Q: This site on an acyl carrier protein from Actinomycetes mixes exposed hydrocarbon side chains with acidic ones. How does a binder cover the greasy parts without stranding charges away from water? We begin with an antibody Fv.

Target: MTVRDELAALVSAASDGEVSRAEVLAADSLPDIGVTSLTILRLVDAVEDRYGLALDLDADATFLHTLDGLVEHVTARADQR

Starting design: VH: QVQLVQSGAEVKKPGSSVKVSCKASGGSFDIITISWVRQAPGQGLEWMGWIILNFGITNYAQKFQGRVIITADESSNTAYMELNSLKSEDTAVYYCAKIRPFFPSLSGPPIIFLPSIWGQGTMVTVSS VL: DIVLTQTPLSLPVSLGDQASISCRSSQSLLHSNGKTYLHWYLQKPGQSPKLLIYKVSIRFSGVPDRFSGSGSGTDFTLKISRVEAEDLGVYFCSQTDESNVITFGAGTKLELK

A model of the two together, with the target as the first chain:
Amino acid sequence: MTVRDELAALVSAASDGEVSRAEVLAADSLPDIGVTSLTILRLVDAVEDRYGLALDLDADATFLHTLDGLVEHVTARADQR
Amino acid sequence: QVQLVQSGAEVKKPGSSVKVSCKASGGSFDIITISWVRQAPGQGLEWMGWIILNFGITNYAQKFQGRVIITADESSNTAYMELNSLKSEDTAVYYCAKIRPFFPSLSGPPIIFLPSIWGQGTMVTVSS
Amino acid sequence: DIVLTQTPLSLPVSLGDQASISCRSSQSLLHSNGKTYLHWYLQKPGQSPKLLIYKVSIRFSGVPDRFSGSGSGTDFTLKISRVEAEDLGVYFCSQTDESNVITFGAGTKLELK
Repeated sequence: MTVRDELAALVSAASDGEVSRAEVLAADSLPDIGVTSLTILRLVDAVEDRYGLALDLDADATFLHTLDGLVEHVTARADQR
Repeated sequence: QVQLVQSGAEVKKPGSSVKVSCKASGGSFDIITISWVRQAPGQGLEWMGWIILNFGITNYAQKFQGRVIITADESSNTAYMELNSLKSEDTAVYYCAKIRPFFPSLSGPPIIFLPSIWGQGTMVTVSS
Repeated sequence: DIVLTQTPLSLPVSLGDQASISCRSSQSLLHSNGKTYLHWYLQKPGQSPKLLIYKVSIRFSGVPDRFSGSGSGTDFTLKISRVEAEDLGVYFCSQTDESNVITFGAGTKLELK
């Protein structure tokens, strides 16, 4: 299971299933498919716990708005653990 | 980048009130929670309360219950802290801080609050 | 309210020293979900506090890896492996309880000998 597949599952779970994993994998923009700010905040905690990372919500957090941004952010920082 | 900008320093007489503002800008999220913390000269940090701007939901430290009123103007992303019946021991720097929430599970409560980014502080001097 | 007791209150160091700051809580900070919401801040003179470490051991963005946090239950430690001039100031531990009541330790002043 790829990091991309894992993150898509986490996005879907953080939405309480309102956005499917398939919709996440196909989307260019998470807000465009109905991923809310609350969902993104829940996602941050899940990502930090899953990958042992610190995410800075008070800096440029635009990477949280796309699956590609999430994948890039996580994979780059996992190498620094 | 999140920034918190507070109103300027104030000099007050005992028995009066002060209202400090804290404007949040640069955030990526619609939901904003602001905490207020003060620091008397040469002393430690003392939490006063927080507000969830979007809903006007507040929680106050027991010490300040009845004297502090925390309000918000969601349209301008501004929180306010009003402290009444000022005494000389209320002389302090008053900080606002943006809360980073933690969600212990992917669904449902409880939410745990962390002050993360702090404003520049507002000196309030209470003297006769 | 949960009381946080920091030791020492003043920690004189030379640049390059290792420093260790203790924070002890009046009751266990272990949340029912198995996590602990104990945090560390640095306040430099004339500045607002800056978040260093949250949830015991997670370094905030931009915090150098010479800072590390550890501990569980009631006993927590912040370590600085090699003190630099920019590390001088007052360190506070802080906790958020399940009712979102926030308390702070009295602070530890890291200062030159």

A: All structures and binding effects here are computed, not measured. Binder residues are marked HC or LC, for heavy or light chain; unmarked residues are the target's. Numbering runs sequentially along each chain.

Q: HC Phe29, in CDR-H1, rests against Ile40, Leu41, Leu57 and Leu64, while HC Ser107 has no steady partner. What does HC Phe29Pro/Ser107Tyr do to the complex?

A: It is predicted to weaken it, and no reliable pose emerges. Proline probably cannot cover that hydrophobic patch, though either change could be responsible.

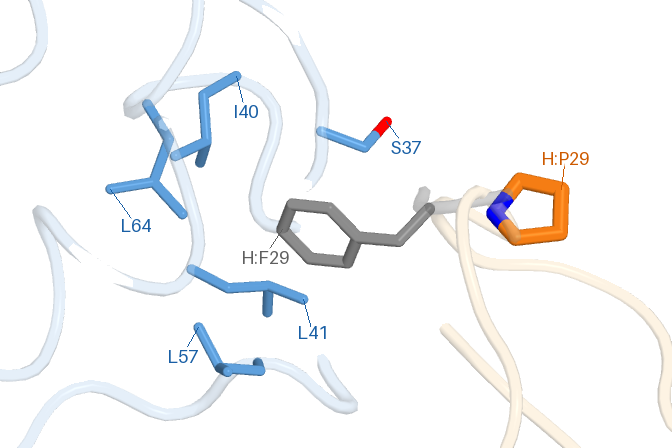
HC Phe29Pro, old side chain gray and new orange, overlaid on the earlier pose near Ile40, Leu41, Leu57 and Leu64 in blue. Only one of the repeated predictions is pictured each time, with dashes for its possible hydrogen bonds; only those that persist from model to model count as bonds in the text.

Q: HC Phe103, in CDR-H3, contacts Leu38, Leu41 and Arg42, and its backbone hydrogen-bonds to Asp45. LC Ile58 touches Ala54. Would HC Phe103His/LC Ile58Gln lose grip?

A: Yes, its predicted grip loosens greatly, leaving its placement uncertain. Both replacements are more polar, which may spoil the packing.

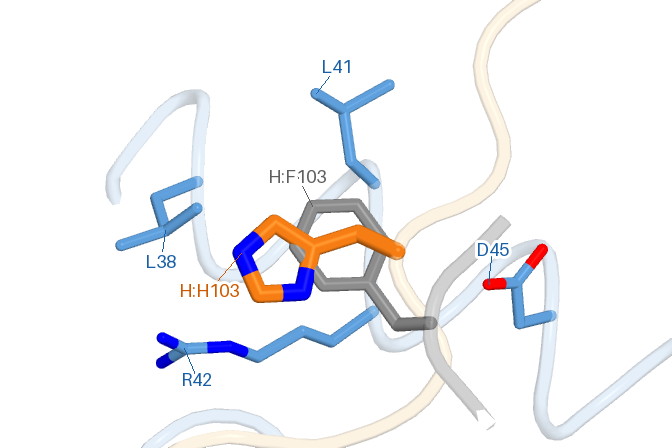
HC Phe103His beside Leu38, Leu41, Arg42 and Asp45.

Q: HC Pro110Thr/Leu114Ala alters two CDR-H3 residues without steady target contacts. Is affinity expected to increase?

A: Yes, an increase is expected, and this becomes the best design so far. Neither new residue engages the target, but the HC Gly108 backbone gains a hydrogen bond to Arg42, suggesting that the loop settles differently.

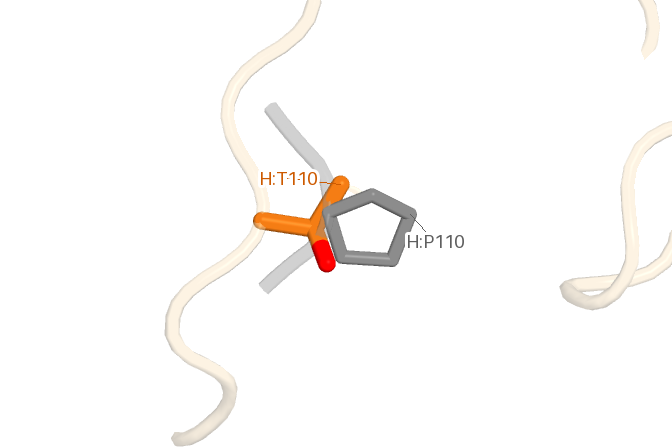
HC Pro110Thr, with no target residue close enough to show.

Q: HC Ser105 grazes Arg42, and LC Arg59 grazes Ala54. What does HC Ser105Lys/LC Arg59Trp do to binding?

A: It weakens predicted binding. The lysine finds no partner, and the tryptophan only brushes Ala54. Three links disappear elsewhere, perhaps through a shifted fit: HC Asp30 to Ser37, HC Arg100 to Asp45, and HC Ser116 to Asp58.

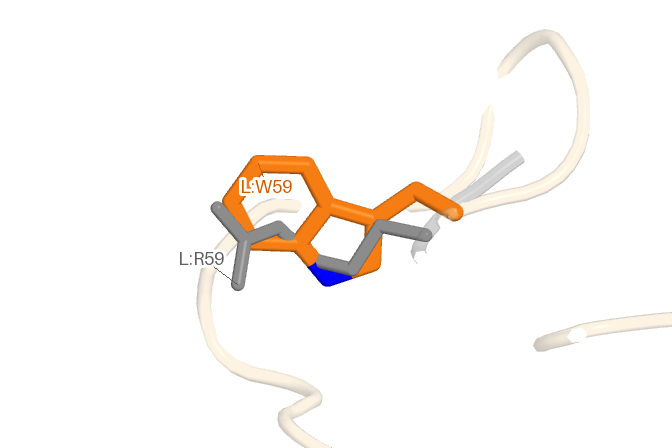
LC Arg59Trp, with no target residue within drawing range.

Q: HC Phe29 now also covers Ala61, and HC Leu106 lies against Ala13, Ala14 and Ala46. Would HC Phe29Leu/Leu106Phe lose grip?

A: Yes, its modelled grip loosens sharply. HC Phe106 keeps those neighbors and adds Arg42, but HC Leu29 loses steady contact, and the salt bridge from HC Arg100 to Asp45 breaks. These losses probably outweigh the gain.

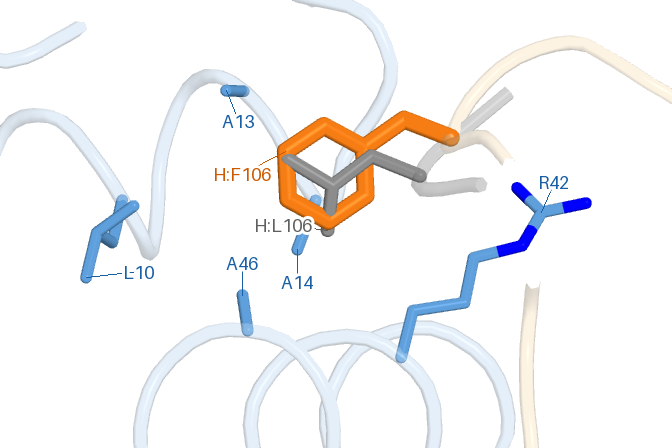
HC Leu106Phe near Ala13, Ala14, Arg42 and Ala46.

Q: HC Lys98 forms a salt bridge with Asp58, as LC Lys55 does with Asp49. Is HC Lys98Asn/LC Lys55Glu expected to raise affinity?

A: No; a large decrease is expected, with no dependable pose. Removing one positive charge and reversing another likely suits this acidic surface poorly.

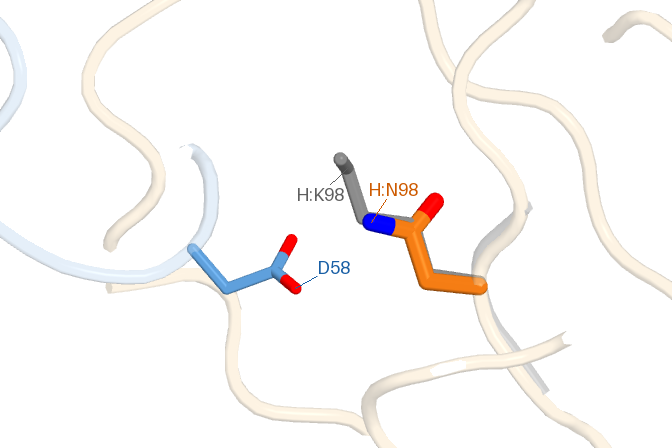
HC Lys98Asn overlaid on the earlier pose beside Asp58.

Q: In CDR-H3, HC Arg100 pairs with Asp45 and Glu48 and leans on Leu57, while HC Pro101 meets Leu41. What does HC Arg100Leu/Pro101Leu do?

A: It greatly weakens the predicted complex, whose geometry becomes uncertain. Leucine cannot form salt bridges, and losing proline may also loosen the loop.

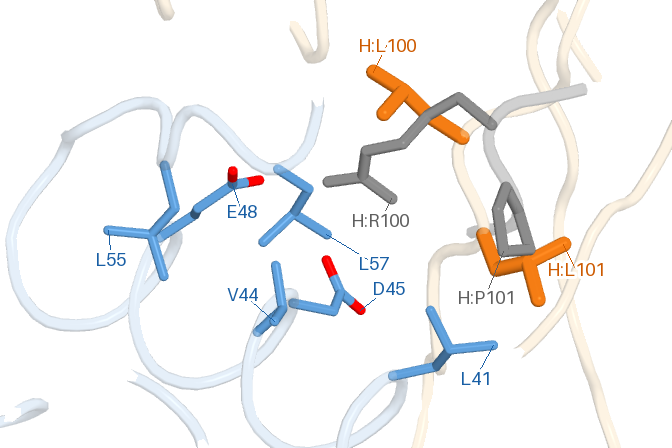
HC Arg100Leu/Pro101Leu near Leu41, Asp45, Glu48 and Leu57.

Q: HC Phe103Val/Ser105Lys replaces the ring on Leu38, Leu41 and Arg42, and the serine skimming Arg42. Would it lose grip?

A: Yes, a much looser grip is predicted, without a clear binding position. Valine may be too short to replace the ring, though the lysine could contribute.

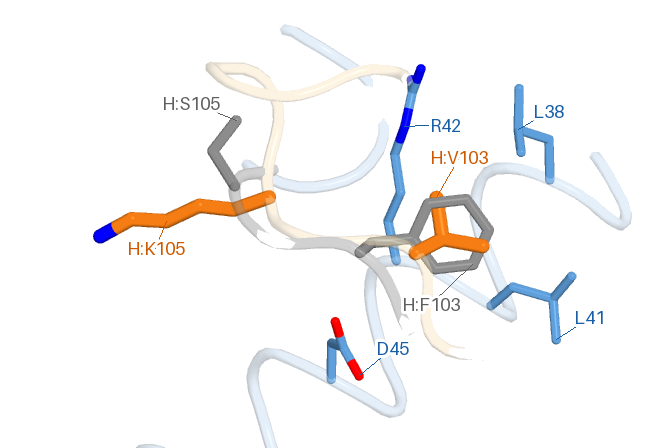
HC Phe103Val/Ser105Lys beside Leu38, Leu41, Arg42 and Asp45.

Q: HC Phe102 sits against Asp45, and LC Lys35, in CDR-L1, pairs with Asp49. Is HC Phe102Tyr/LC Lys35His expected to increase affinity?

A: No; a steep decrease is expected, and new contacts cannot be assigned. Mostly neutral histidine probably forfeits the salt bridge; the added hydroxyl's effect is unclear.

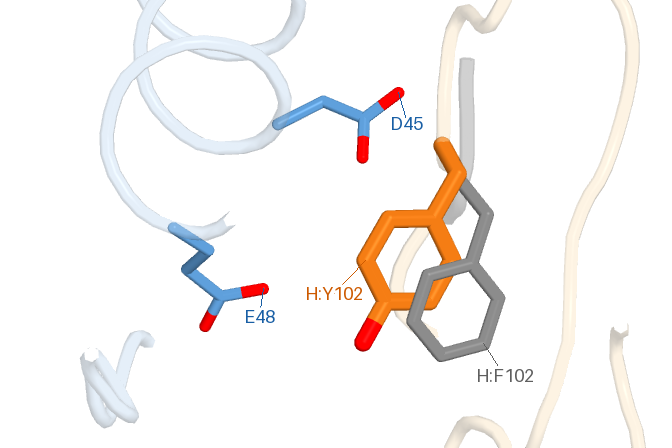
HC Phe102Tyr near Asp45 and Glu48.

Q: Framework residue LC Tyr54 hydrogen-bonds to Glu48, while LC Phe60 brushes Asp56 and Asp58. What does LC Tyr54His/Phe60Leu do to the complex?

A: It weakens it greatly in the prediction, which offers no trustworthy pose. The shorter histidine may fail to reach Glu48.

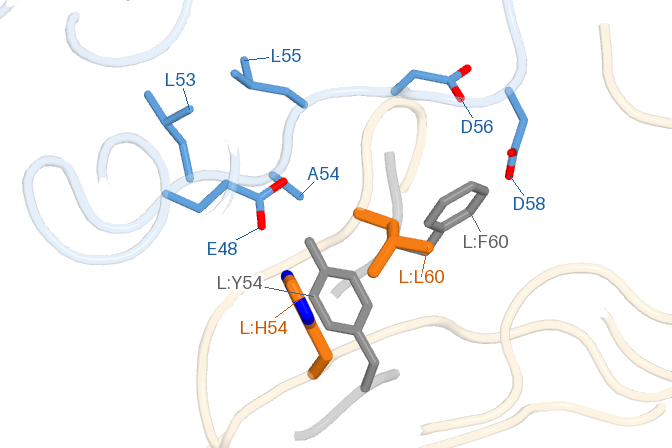
LC Tyr54His/Phe60Leu near Glu48, Ala54, Asp56 and Asp58.

Q: HC Phe29Trp/Arg100Pro changes the ring on the Leu41 patch and the arginine bridging Asp45 and Glu48. Would it lose grip?

A: Yes, its computed grip loosens severely, and its placement is unresolved. Tryptophan may crowd the patch, while proline removes a charge and constrains the backbone.

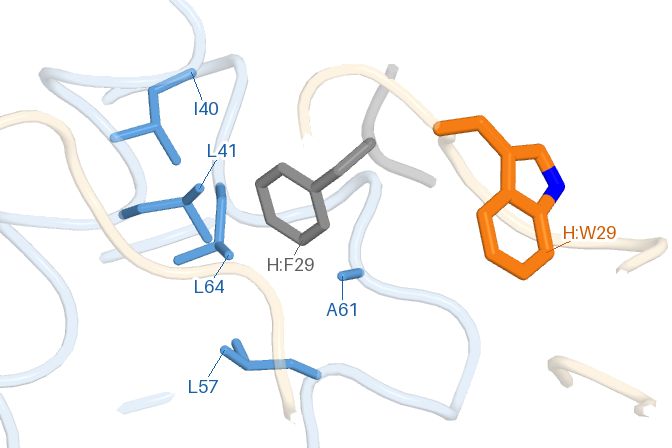
HC Phe29Trp overlaid on the earlier pose near Ile40, Leu41, Leu57 and Leu64.

Q: HC Phe102 touches Asp45, and HC Phe103 covers Leu38, Leu41 and Arg42. Is HC Phe102Arg/Phe103Asn expected to raise affinity?

A: No; a large drop is expected, with no settled pose. Any attraction between arginine and Asp45 apparently fails to repay the loss of two rings.

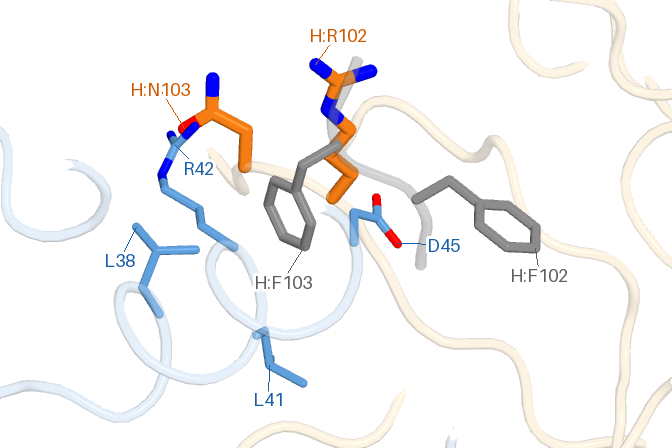
HC Phe102Arg/Phe103Asn overlaid on the earlier pose beside Leu38, Leu41, Arg42 and Asp45.

Q: HC Ser28, in CDR-H1, hydrogen-bonds to the Ala61 backbone, and LC Phe60 skims Asp56 and Asp58. What does HC Ser28Phe/LC Phe60His do?

A: It strengthens the predicted complex, and both changes carry forward. HC Phe28 spreads across Ala59, Asp60, Ala61 and Thr62, LC His60 grazes Asp56, and the HC Ser105 backbone gains a hydrogen bond to Arg42. Broader packing plausibly helps, though this round cannot separate the two changes.

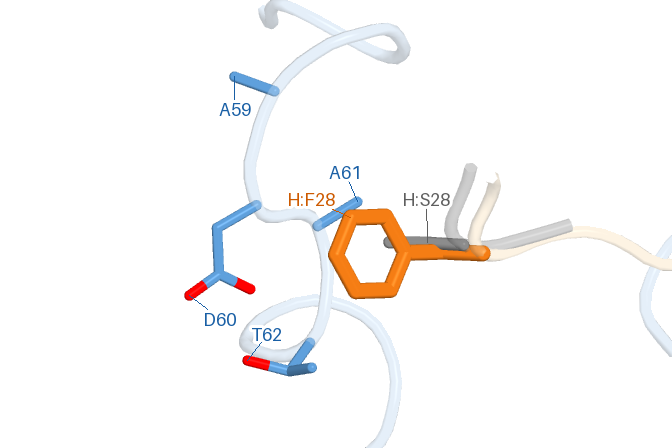
HC Ser28Phe beside Ala59, Asp60, Ala61 and Thr62.

Q: HC Pro104 has no steady partner, and the HC Gly108 backbone bonds to Arg42. Would HC Pro104Lys/Gly108Pro lose grip?

A: No, its predicted grip tightens, making it the best design so far. Neither new residue holds the target, but HC Phe28 gains Leu64, HC Phe29 gains Ser37, and HC Leu106 gains Asp16. Both backbone bonds to Arg42 vanish, as do the links from HC Arg100 and HC Phe103 to Asp45. Relocating a proline may reshape the loop; contacts alone don't explain the improvement.

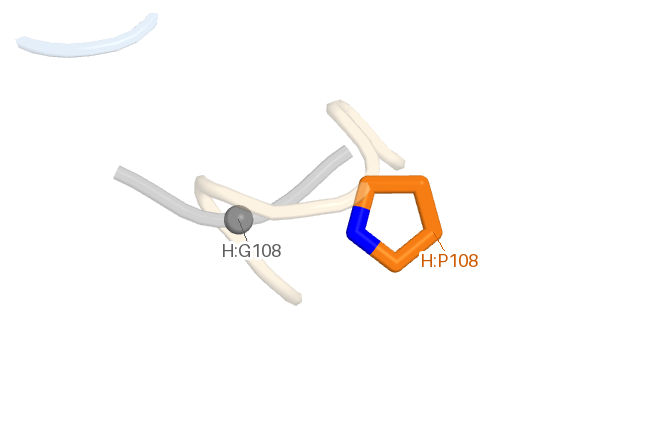
HC Gly108Pro, the old binder overlaid on the new pose, with no target residue near enough to draw.

Q: HC Arg100 retains Glu48 and Leu57, and LC Lys35 pairs with Asp49. Is HC Arg100Asn/LC Lys35Asn expected to increase affinity?

A: No; a large decrease is expected, without a reliable pose. Short, neutral amides probably cannot replace two salt bridges.

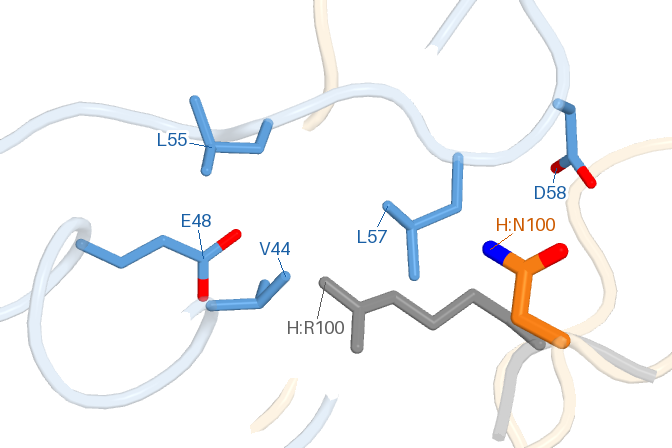
HC Arg100Asn overlaid on the earlier pose near Val44, Glu48 and Leu57.

Q: HC Phe103 still covers Leu38, Leu41 and Arg42, while HC Ser105 now brushes Leu38. What does HC Phe103Met/Ser105Gln do to binding?

A: It greatly weakens predicted binding. Methionine keeps all three neighbors, glutamine holds none, HC Pro109 gains Leu38, and HC Leu106 loses Asp16. That hardly explains so large a drop, though a rigid ring may fit better than a flexible chain.

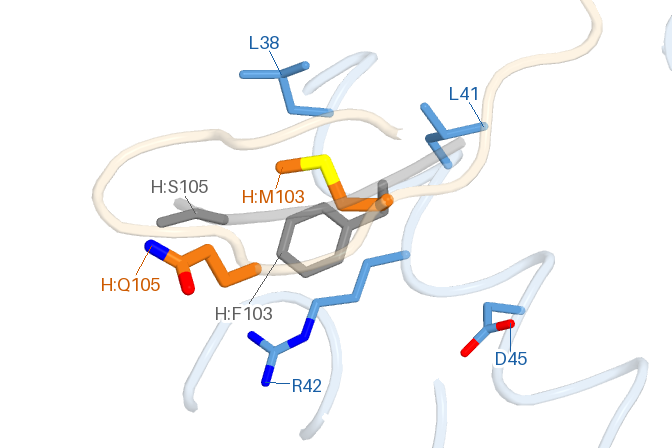
HC Phe103Met/Ser105Gln beside Leu38, Leu41, Arg42 and Asp45.

Q: HC Phe29 contacts Ser37, Leu41 and Leu57, and HC Arg100 holds Glu48 and Leu57. Would HC Phe29Tyr/Arg100Leu lose grip?

A: Yes, its modelled grip loosens greatly. HC Tyr29 loses steady contact, perhaps because its hydroxyl resists burial, and HC Leu100 keeps only Leu57. New links from HC Ile111 to Leu41, LC Lys35 to Asp45 and LC His60 to Asp58 apparently cannot compensate.

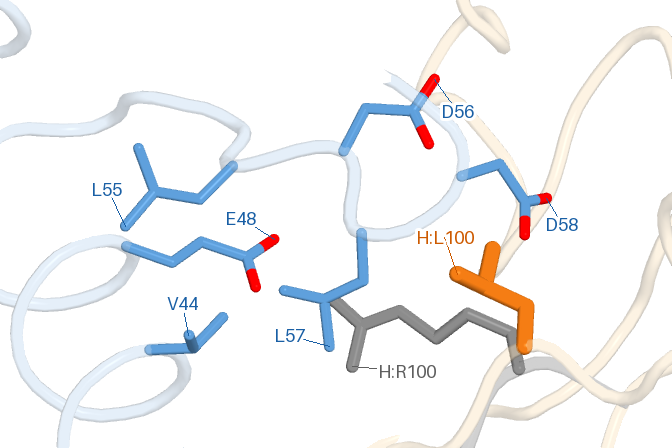
HC Arg100Leu near Val44, Glu48 and Leu57.

Q: Which design is best overall?

A: The one carrying HC Ser28Phe/Pro104Lys/Gly108Pro/Pro110Thr/Leu114Ala and LC Phe60His. It is predicted to bind far better than the start, with a confidently modelled interface.

Final design: VH: QVQLVQSGAEVKKPGSSVKVSCKASGGFFDIITISWVRQAPGQGLEWMGWIILNFGITNYAQKFQGRVIITADESSNTAYMELNSLKSEDTAVYYCAKIRPFFKSLSPPTIIFAPSIWGQGTMVTVSS VL: DIVLTQTPLSLPVSLGDQASISCRSSQSLLHSNGKTYLHWYLQKPGQSPKLLIYKVSIRHSGVPDRFSGSGSGTDFTLKISRVEAEDLGVYFCSQTDESNVITFGAGTKLELK

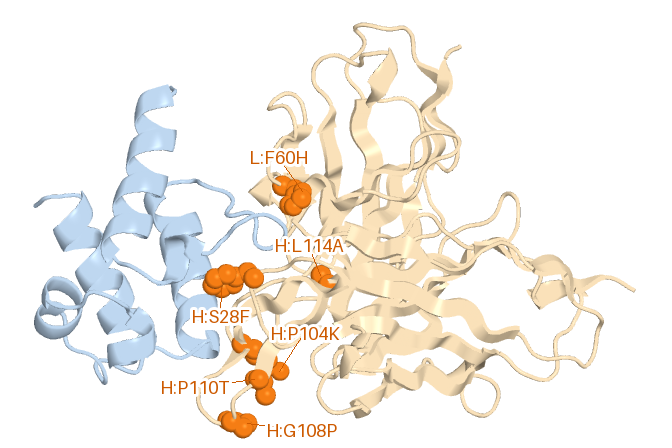
The final complex, target pale blue and binder pale orange, with changed side chains as orange spheres.

Q: What does this target want from a binder?

A: The predictions favor phenylalanine at HC 29 and HC 103, covering the patch around Leu38, Leu41 and Leu57, with another at HC 28 reaching Ala61 through His65. They favor positive partners for the acids: HC Lys98 for Asp58, HC Arg100 for Glu48, LC Lys35 for Asp49 and LC Lys55 for Asp45, plus the hydrogen bond from LC Tyr54 to Glu48.

Changes come in pairs, so individual roles remain inferences. Still, the predictions favor adjusting the rim and the loosely engaged parts of CDR-H3, while avoiding loss of those charges or replacement of HC Phe29 and HC Phe103, even with similar side chains.